The target was an N-acetyltransferase from Planococcaceae, or possibly one domain of it: MDLIHKPVITGQNLTLRPFKEDDLQAIKISLQDQEVIRLTGSSGEFDEEKVNQWYLTRNSQADRIDLAIVDHETQSVVGEVVVNELDFSSNSMNFRILIGQKGRNKGLGTEALSLITKYLFEEIKLDKITLSVFLFNPRALHLYKKAGFTEEYIERTELNHGEFADEVFMSLSIEQWKQSH

The starting design was a 92-residue minibinder: SREERRERIDRLLKRASRKLGRDPGFMDLESRVSSGWARAGGDLRARYEALARVVEELAAGRDDLSPREREILEDLIEFLREIEPLLEEEEQ

Predicted complex (target, then binder):
Amino acid sequence: MDLIHKPVITGQNLTLRPFKEDDLQAIKISLQDQEVIRLTGSSGEFDEEKVNQWYLTRNSQADRIDLAIVDHETQSVVGEVVVNELDFSSNSMNFRILIGQKGRNKGLGTEALSLITKYLFEEIKLDKITLSVFLFNPRALHLYKKAGFTEEYIERTELNHGEFADEVFMSLSIEQWKQSH
Amino acid sequence: SREERRERIDRLLKRASRKLGRDPGFMDLESRVSSGWARAGGDLRARYEALARVVEELAAGRDDLSPREREILEDLIEFLREIEPLLEEEEQ
Repeated sequence: MDLIHKPVITGQNLTLRPFKEDDLQAIKISLQDQEVIRLTGSSGEFDEEKVNQWYLTRNSQADRIDLAIVDHETQSVVGEVVVNELDFSSNSMNFRILIGQKGRNKGLGTEALSLITKYLFEEIKLDKITLSVFLFNPRALHLYKKAGFTEEYIERTELNHGEFADEVFMSLSIEQWKQSH
Repeated sequence: SREERRERIDRLLKRASRKLGRDPGFMDLESRVSSGWARAGGDLRARYEALARVVEELAAGRDDLSPREREILEDLIEFLREIEPLLEEEEQ
């Protein structure tokens, strides 16, 4: 298992690659996108210098893989994939994806998921990939089910004081993935 | 059952860590928690302590936090309060 070497993965419509300093402005725009904020339960307000510092150090982290999503059509960063939460007992990691406005409705999420799952099963040799998604995000839920992810459990998650949403926790095993690939 | 309690602790730990990762200003703290977990392996007490250290550091700087960040801190403290009695029971 090699999590130190950050890959460049080239697809048909996008490339997944390590972050660069030139990406920071596009990343901050994506983090402030209202749909991103809504779908992730995040904040659009943050200390920009602290965020810049984190993004520039992500490539040196030994226990995770963080890649920018570069849209071939525009040659710009439109989002990111995050693979973290290494669990040695199950040989699994957790997956997250964020796509800002400029990258939505182009099939980039579907392609990014396909590329990263193939990389994780074939190169990193994970036995399982986990993720979660809010029930109010039916498009992402449908995308994950179509990719072969199955529901493990649902938890009621507090997004803000007094605001709750059902969070669906899903997984995809290497055996399930092999059956469709 | 003991298996159900361990699963509940694991789920609560993961939910707390993900609450950090959803806020752009706290993504580095999420990474520090997950790095601590990689070193802890599957030891639930060690995972709890890695989270607690990050939460304690965040709390020490409470006066510099935005209202949203303070809400996140309070939620994280509540996660720790929910986990600790389960973990103590697990260790008996």

Binder helix 1 lay along target strands carrying F134, E155, E167 and F169. The following loop met target L31 and F46, helix 2 faced target W54 and R96, and helix 4 reached target N160 and H161.

All structures and binding effects here are model predictions, not experimental findings. Each design was built on the working design, the best so far, and its mutations were kept only if it improved on it.

## Design 1: R18→E and R22→E

Binder R18 formed a salt bridge with target E85, hydrogen-bonded to N94 and packed on F169, while binder R22 lay against target F134 and paired with E167. Reversing both charges was computed to be highly unfavorable. The model could no longer place the binder with confidence, probably because acids now faced acids.

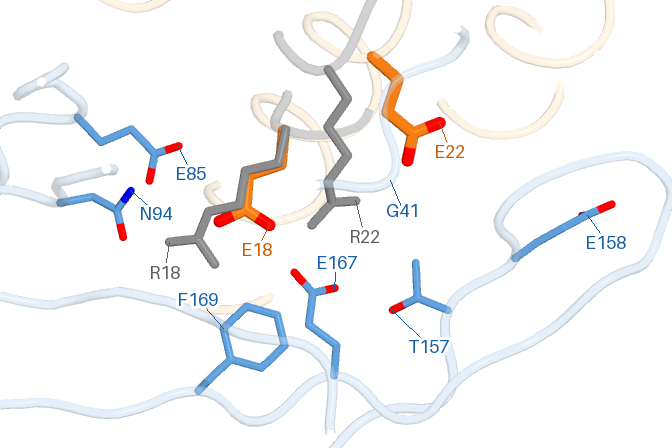
R18→E and R22→E near target E85, N94, E167 and F169, with old side chains gray, new ones orange and target residues blue. In every panel, a dashed line is a polar contact in that particular model; a bond that most other predictions lack is treated as absent in the text.

## Design 2: R22→A

This mutation shortened the arginine that met target F134 and E167. The design was predicted to bind worse. Alanine only grazed target T40 and S42, and apparently lacked the reach and charge to replace arginine.

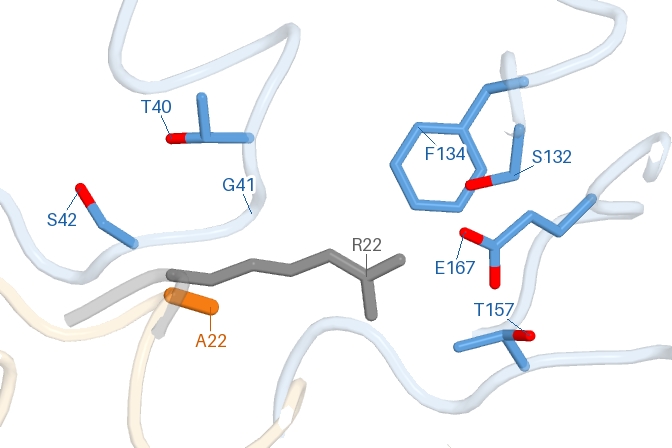
R22→A with target T40, S42, F134 and E167.

## Design 3: P24→Q and E71→T

Binder P24 rested on target L31 and F46, and binder E71 on target H161. A weaker binder was expected from this pair. Glutamine kept the packing and added a hydrogen bond to the L31 backbone, but threonine found no steady partner. Either lost loop rigidity or the lost H161 contact could have been responsible.

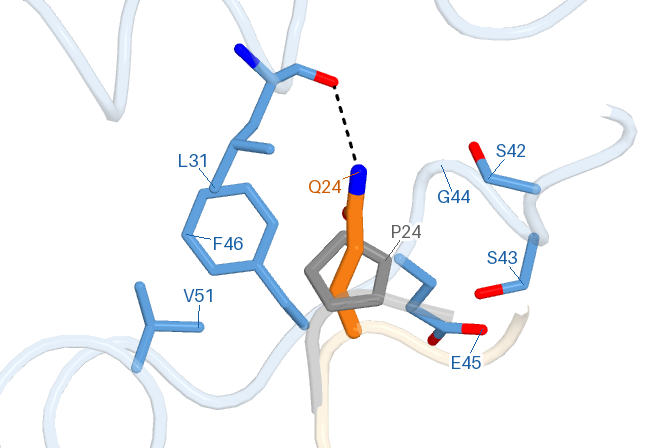
P24→Q with target L31, F46 and V51.

## Design 4: R18→Y and E30→D

Binder R18 engaged target E85, N94 and F169. Binder E30 formed a salt bridge with target R96 and a hydrogen bond with N84, close to the like-charged E85. The design was much less likely to bind, by the model. Tyrosine packed on target E167, and the shorter aspartate paired with target R64 instead. Both positions had abandoned their original partners, so neither could be singled out.

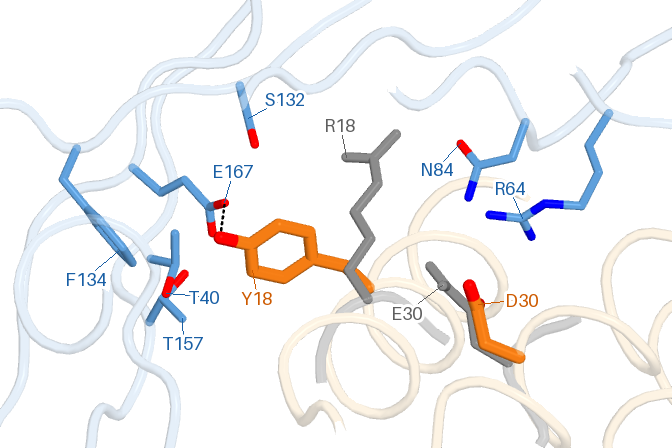
R18→Y and E30→D with target R64, N84 and E167.

## Design 5: R22→F and E30→I

Hydrophobic side chains replaced the binder's partners for target E167 and R96. This was expected to reduce affinity sharply. Phenylalanine settled on target T40 rather than F134, and isoleucine only brushed target R64. The new packing probably could not repay the lost charge pairs.

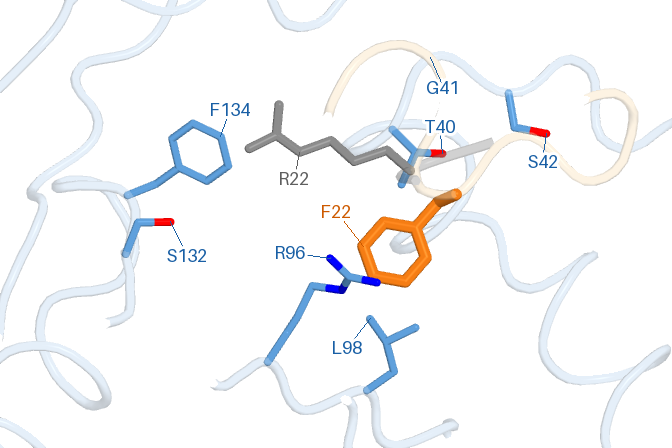
R22→F with target T40, R96 and F134.

## Design 6: R11→T and E30→Y

Binder R11 packed on target Y153 and paired with E155, while binder E30 met target N84 and R96. The model predicted far worse binding. Threonine made no lasting contact. Tyrosine hydrogen-bonded to target N84 and E85 but offered R96 no opposite charge, so losses at either position may have mattered.

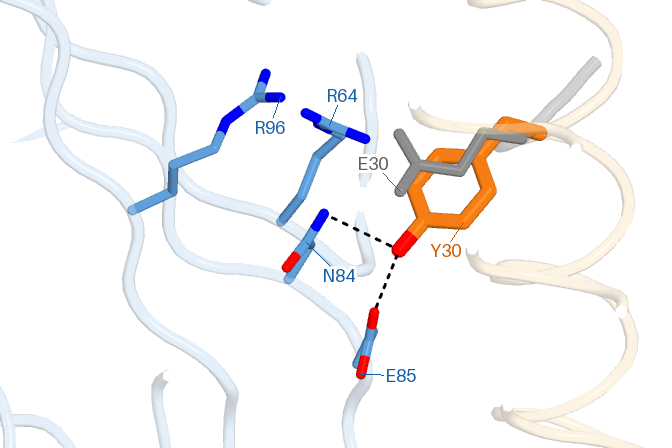
E30→Y with target N84, E85 and R96.

## Design 7: S31→R

Binder S31 sat against target W54 and hydrogen-bonded to Q61. The mutation was computed to be strongly unfavorable. Arginine packed on Q61 but kept neither original interaction. A long, positive side chain probably fitted poorly beside the tryptophan and the nearby target R64.

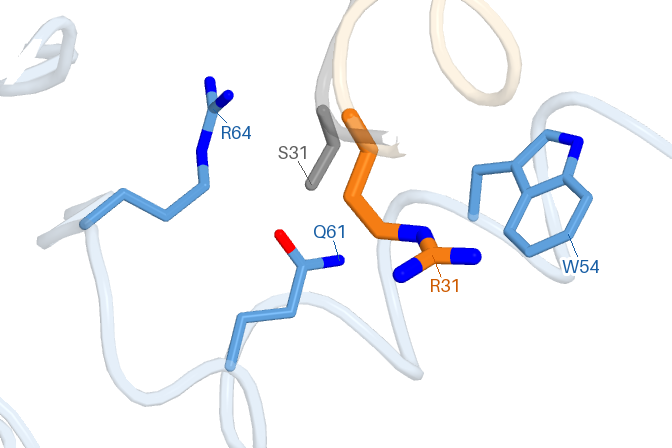
S31→R with target W54, Q61 and R64.

## Design 8: R22→K

Lysine replaced the arginine that contacted target F134 and E167. Predicted binding was essentially unchanged, and the working design kept R22. Lysine turned toward target T40, S42 and S43, hydrogen-bonding to the backbone there. Set beside the alanine result, this suggested that a long, positive side chain mattered more than the particular bridge to E167.

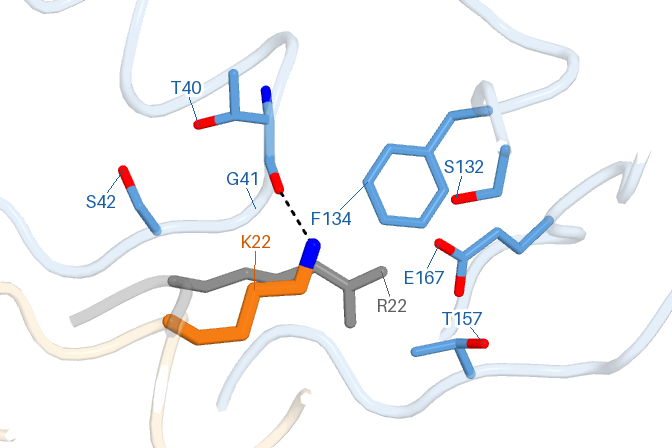
R22→K with target T40, S42, F134 and E167.

## Design 9: G25→P and E30→A

The backbone of binder G25 hydrogen-bonded to target K50, and binder E30 engaged target N84 and R96. A much weaker binder was expected. Proline packed on target E45 and D47, neighboring binder P24 left target F46, and alanine held no steady contact. A distorted loop and the missing acid were both plausible causes.

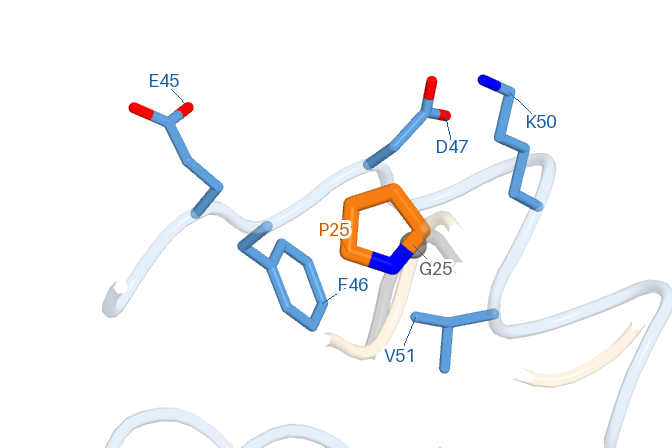
G25→P with target E45, F46, D47 and K50.

## Design 10: K19→L and S31→I

Binder K19 hydrogen-bonded to the backbone of target E158 and L159, and binder S31 touched target W54 and Q61. Together the mutations were expected to reduce affinity greatly. Leucine had no stable partner. Isoleucine still packed on W54, but binder D28 left that ring and binder E30 lost target R96. Extra bulk may have displaced helix 2, though the lost lysine could also have contributed.

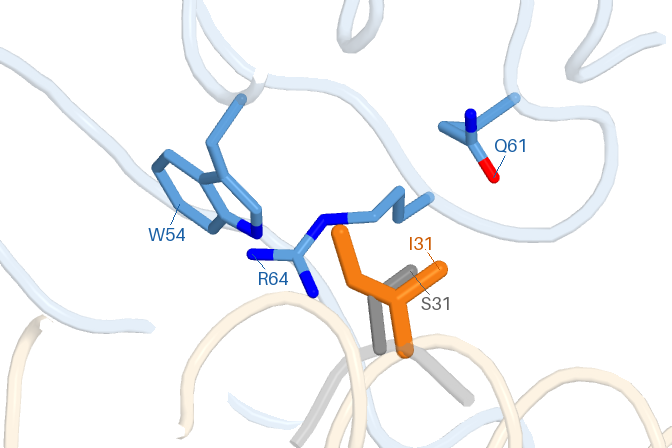
S31→I with target W54, Q61 and R64.

## Design 11: K14→N and R18→S

Binder K14 only skimmed target E85 and D87, whereas binder R18 engaged target E85, N94 and F169. By the model, this design was less likely to bind. Asparagine packed on E85, but serine hardly reached it. The loss of arginine's contacts was the likelier cause, although it was not tested alone.

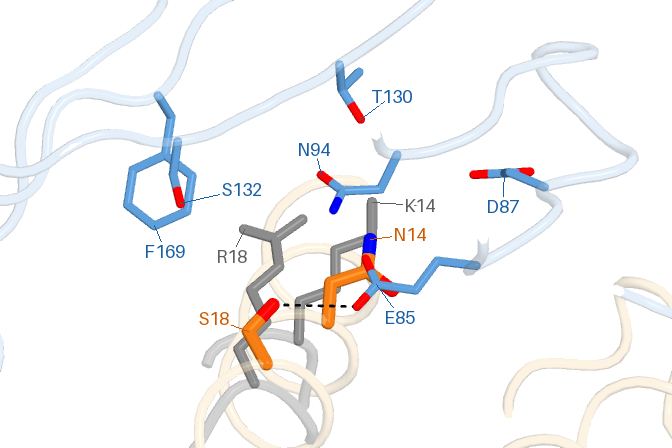
K14→N and R18→S with target E85, D87, N94 and F169.

## Design 12: G21→D and P24→N

Binder G21 lay just within reach of target R96, and binder P24 packed on target L31 and F46. The combination was computed to be unfavorable. Asparagine kept the packing and hydrogen-bonded to the target S43 backbone. Aspartate paired with R96, but binder E30 lost that partner, so the new salt bridge seemed merely to replace an old one.

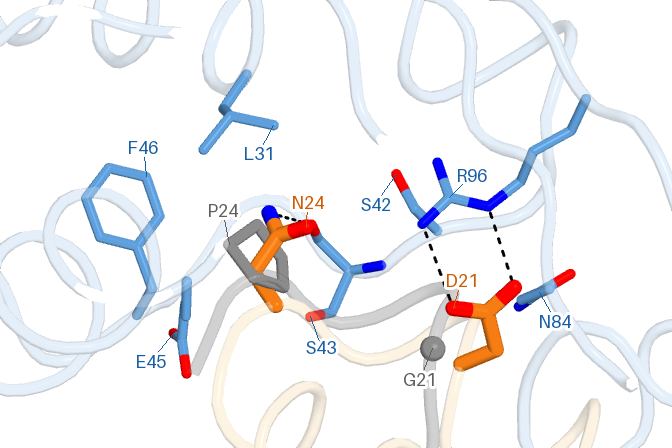
G21→D and P24→N with target L31, S43, F46 and R96.

## Design 13: E30→P and E71→A

Binder E30 had contacted target N84 and R96, and binder E71 target H161. The design was predicted to bind far worse. Neither replacement held a contact, and binder P24 slid from target L31 and F46 to V51. Proline may have disturbed helix 2 as well as removing the charge.

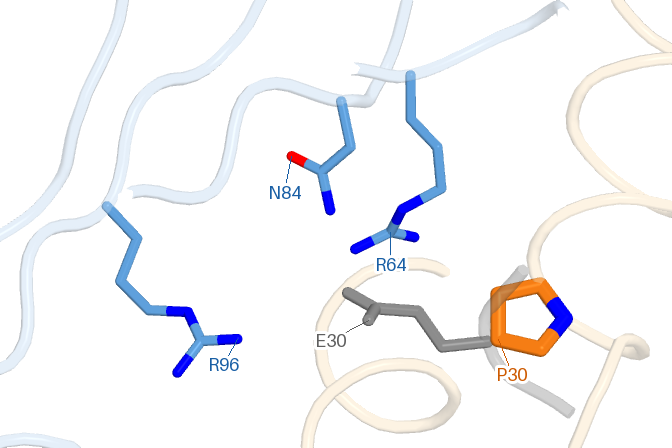
E30→P with target R64, N84 and R96.

## Design 14: P24→V

Valine replaced the proline lying on target L31 and F46. This was expected to reduce affinity. Valine packed on the same residues, while binder G25 lost its hydrogen bond to target K50. That bond had also vanished without penalty in design 8, so the contacts explained little. Proline may have helped by holding the loop in shape.

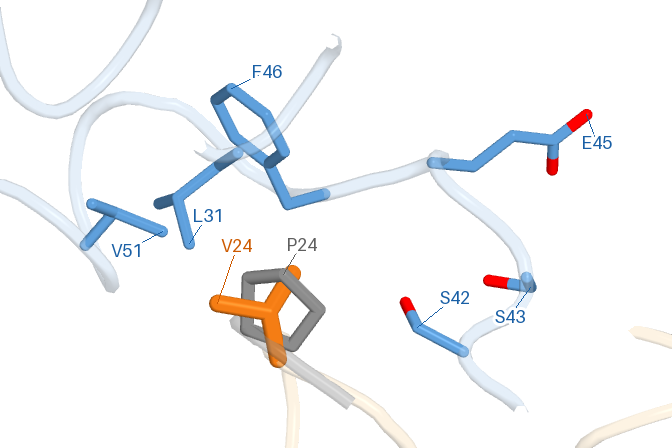
P24→V with target L31, F46 and V51.

## Design 15: P24→V and D28→S

Binder P24 rested on target L31 and F46, and binder D28 on target W54. The model predicted worse binding than for the working design. Valine also reached target V51, and serine kept the W54 contact. The serine evidently did not make up for replacing proline.

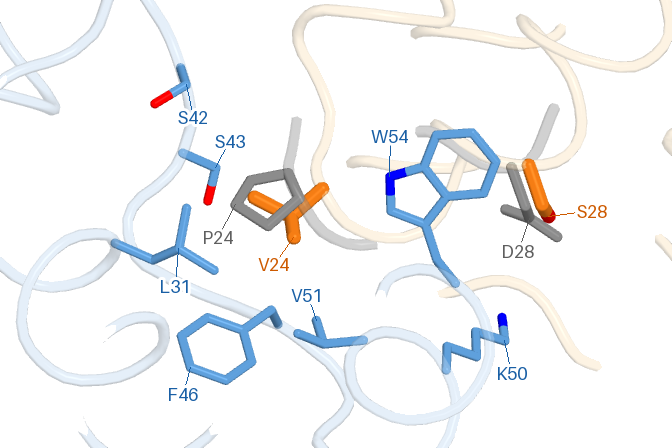
P24→V and D28→S with target L31, F46, V51 and W54.

## Design 16: K19→R and R68→D

Binder K19 hydrogen-bonded to the backbone of target E158 and L159, and binder R68 to target N160 and the G41 backbone. The pair was expected to enhance affinity, and this became the working design. R19 took over the bond to N160, and binder E71 gained one to the target G162 backbone. D68 sat near the like-charged target E45, which offered no obvious benefit. Rearrangement around the target's N160 loop may have helped, but neither mutation could be credited alone.

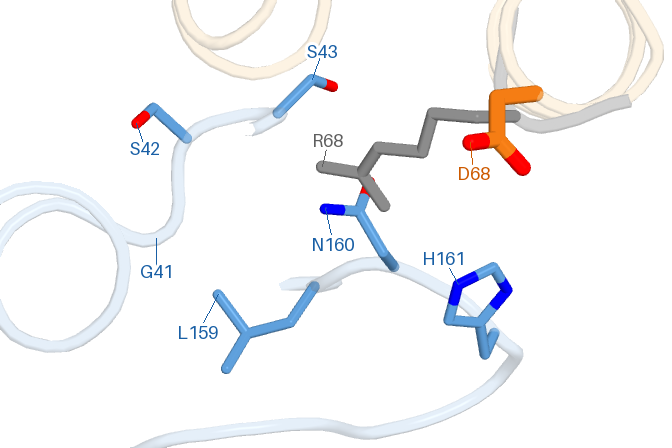
R68→D with target G41, N160 and H161.

## Design 17: S34→L

Binder S34 made only glancing contact with target D63 and E85. The mutation was computed to be favorable and joined K19→R and R68→D in the working design. Leucine packed on target N84 and E85, and binder E30 no longer sat close to E85. The larger side chain probably filled unused space and may have eased that repulsion.

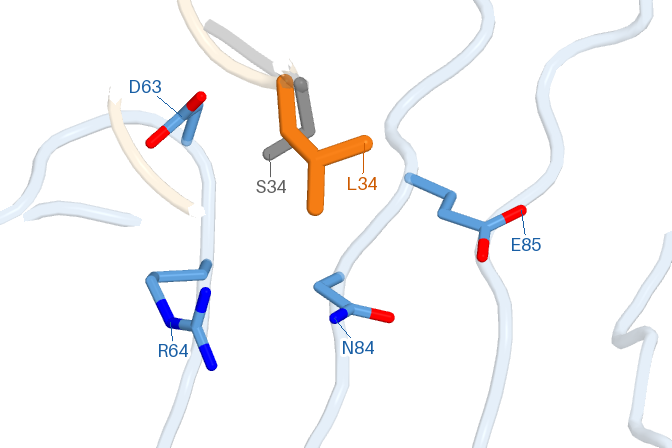
S34→L with target D63, N84 and E85.

## What the target wants from a binder

The best design overall carried K19→R, S34→L and R68→D, and was expected to be a stronger binder than the start, with a confidently modelled interface: SREERRERIDRLLKRASRRLGRDPGFMDLESRVLSGWARAGGDLRARYEALARVVEELAAGRDDLSPDEREILEDLIEFLREIEPLLEEEEQ

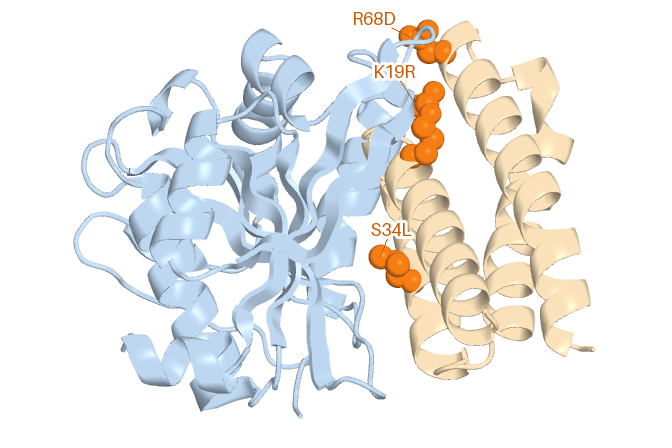
The final complex, with the target pale blue, the binder pale orange and the side chains changed from the start as orange spheres.

The predictions favored long, positive side chains along binder helix 1, facing the target's acidic strands. R8 and R15 paired with target E155, R11 packed on Y153, and R18 met E85, N94 and F169. Position 22, near target F134 and E167, accepted arginine or lysine.

Further along the binder, they favored proline at 24 against target L31 and F46, a small serine at 31 beside target W54, and leucine at 34 against target N84 and E85. Glutamate at 30, facing target R96, seemed worth keeping: every design replacing it was predicted to bind far worse, though each also carried another mutation. Arginine at 19 and aspartate at 68 were supported only as a pair.

The predictions argued against making positions 18 and 22 acidic or short, adding bulk at 31, and replacing the loop proline. New contacts seldom helped when they came at the expense of existing ones.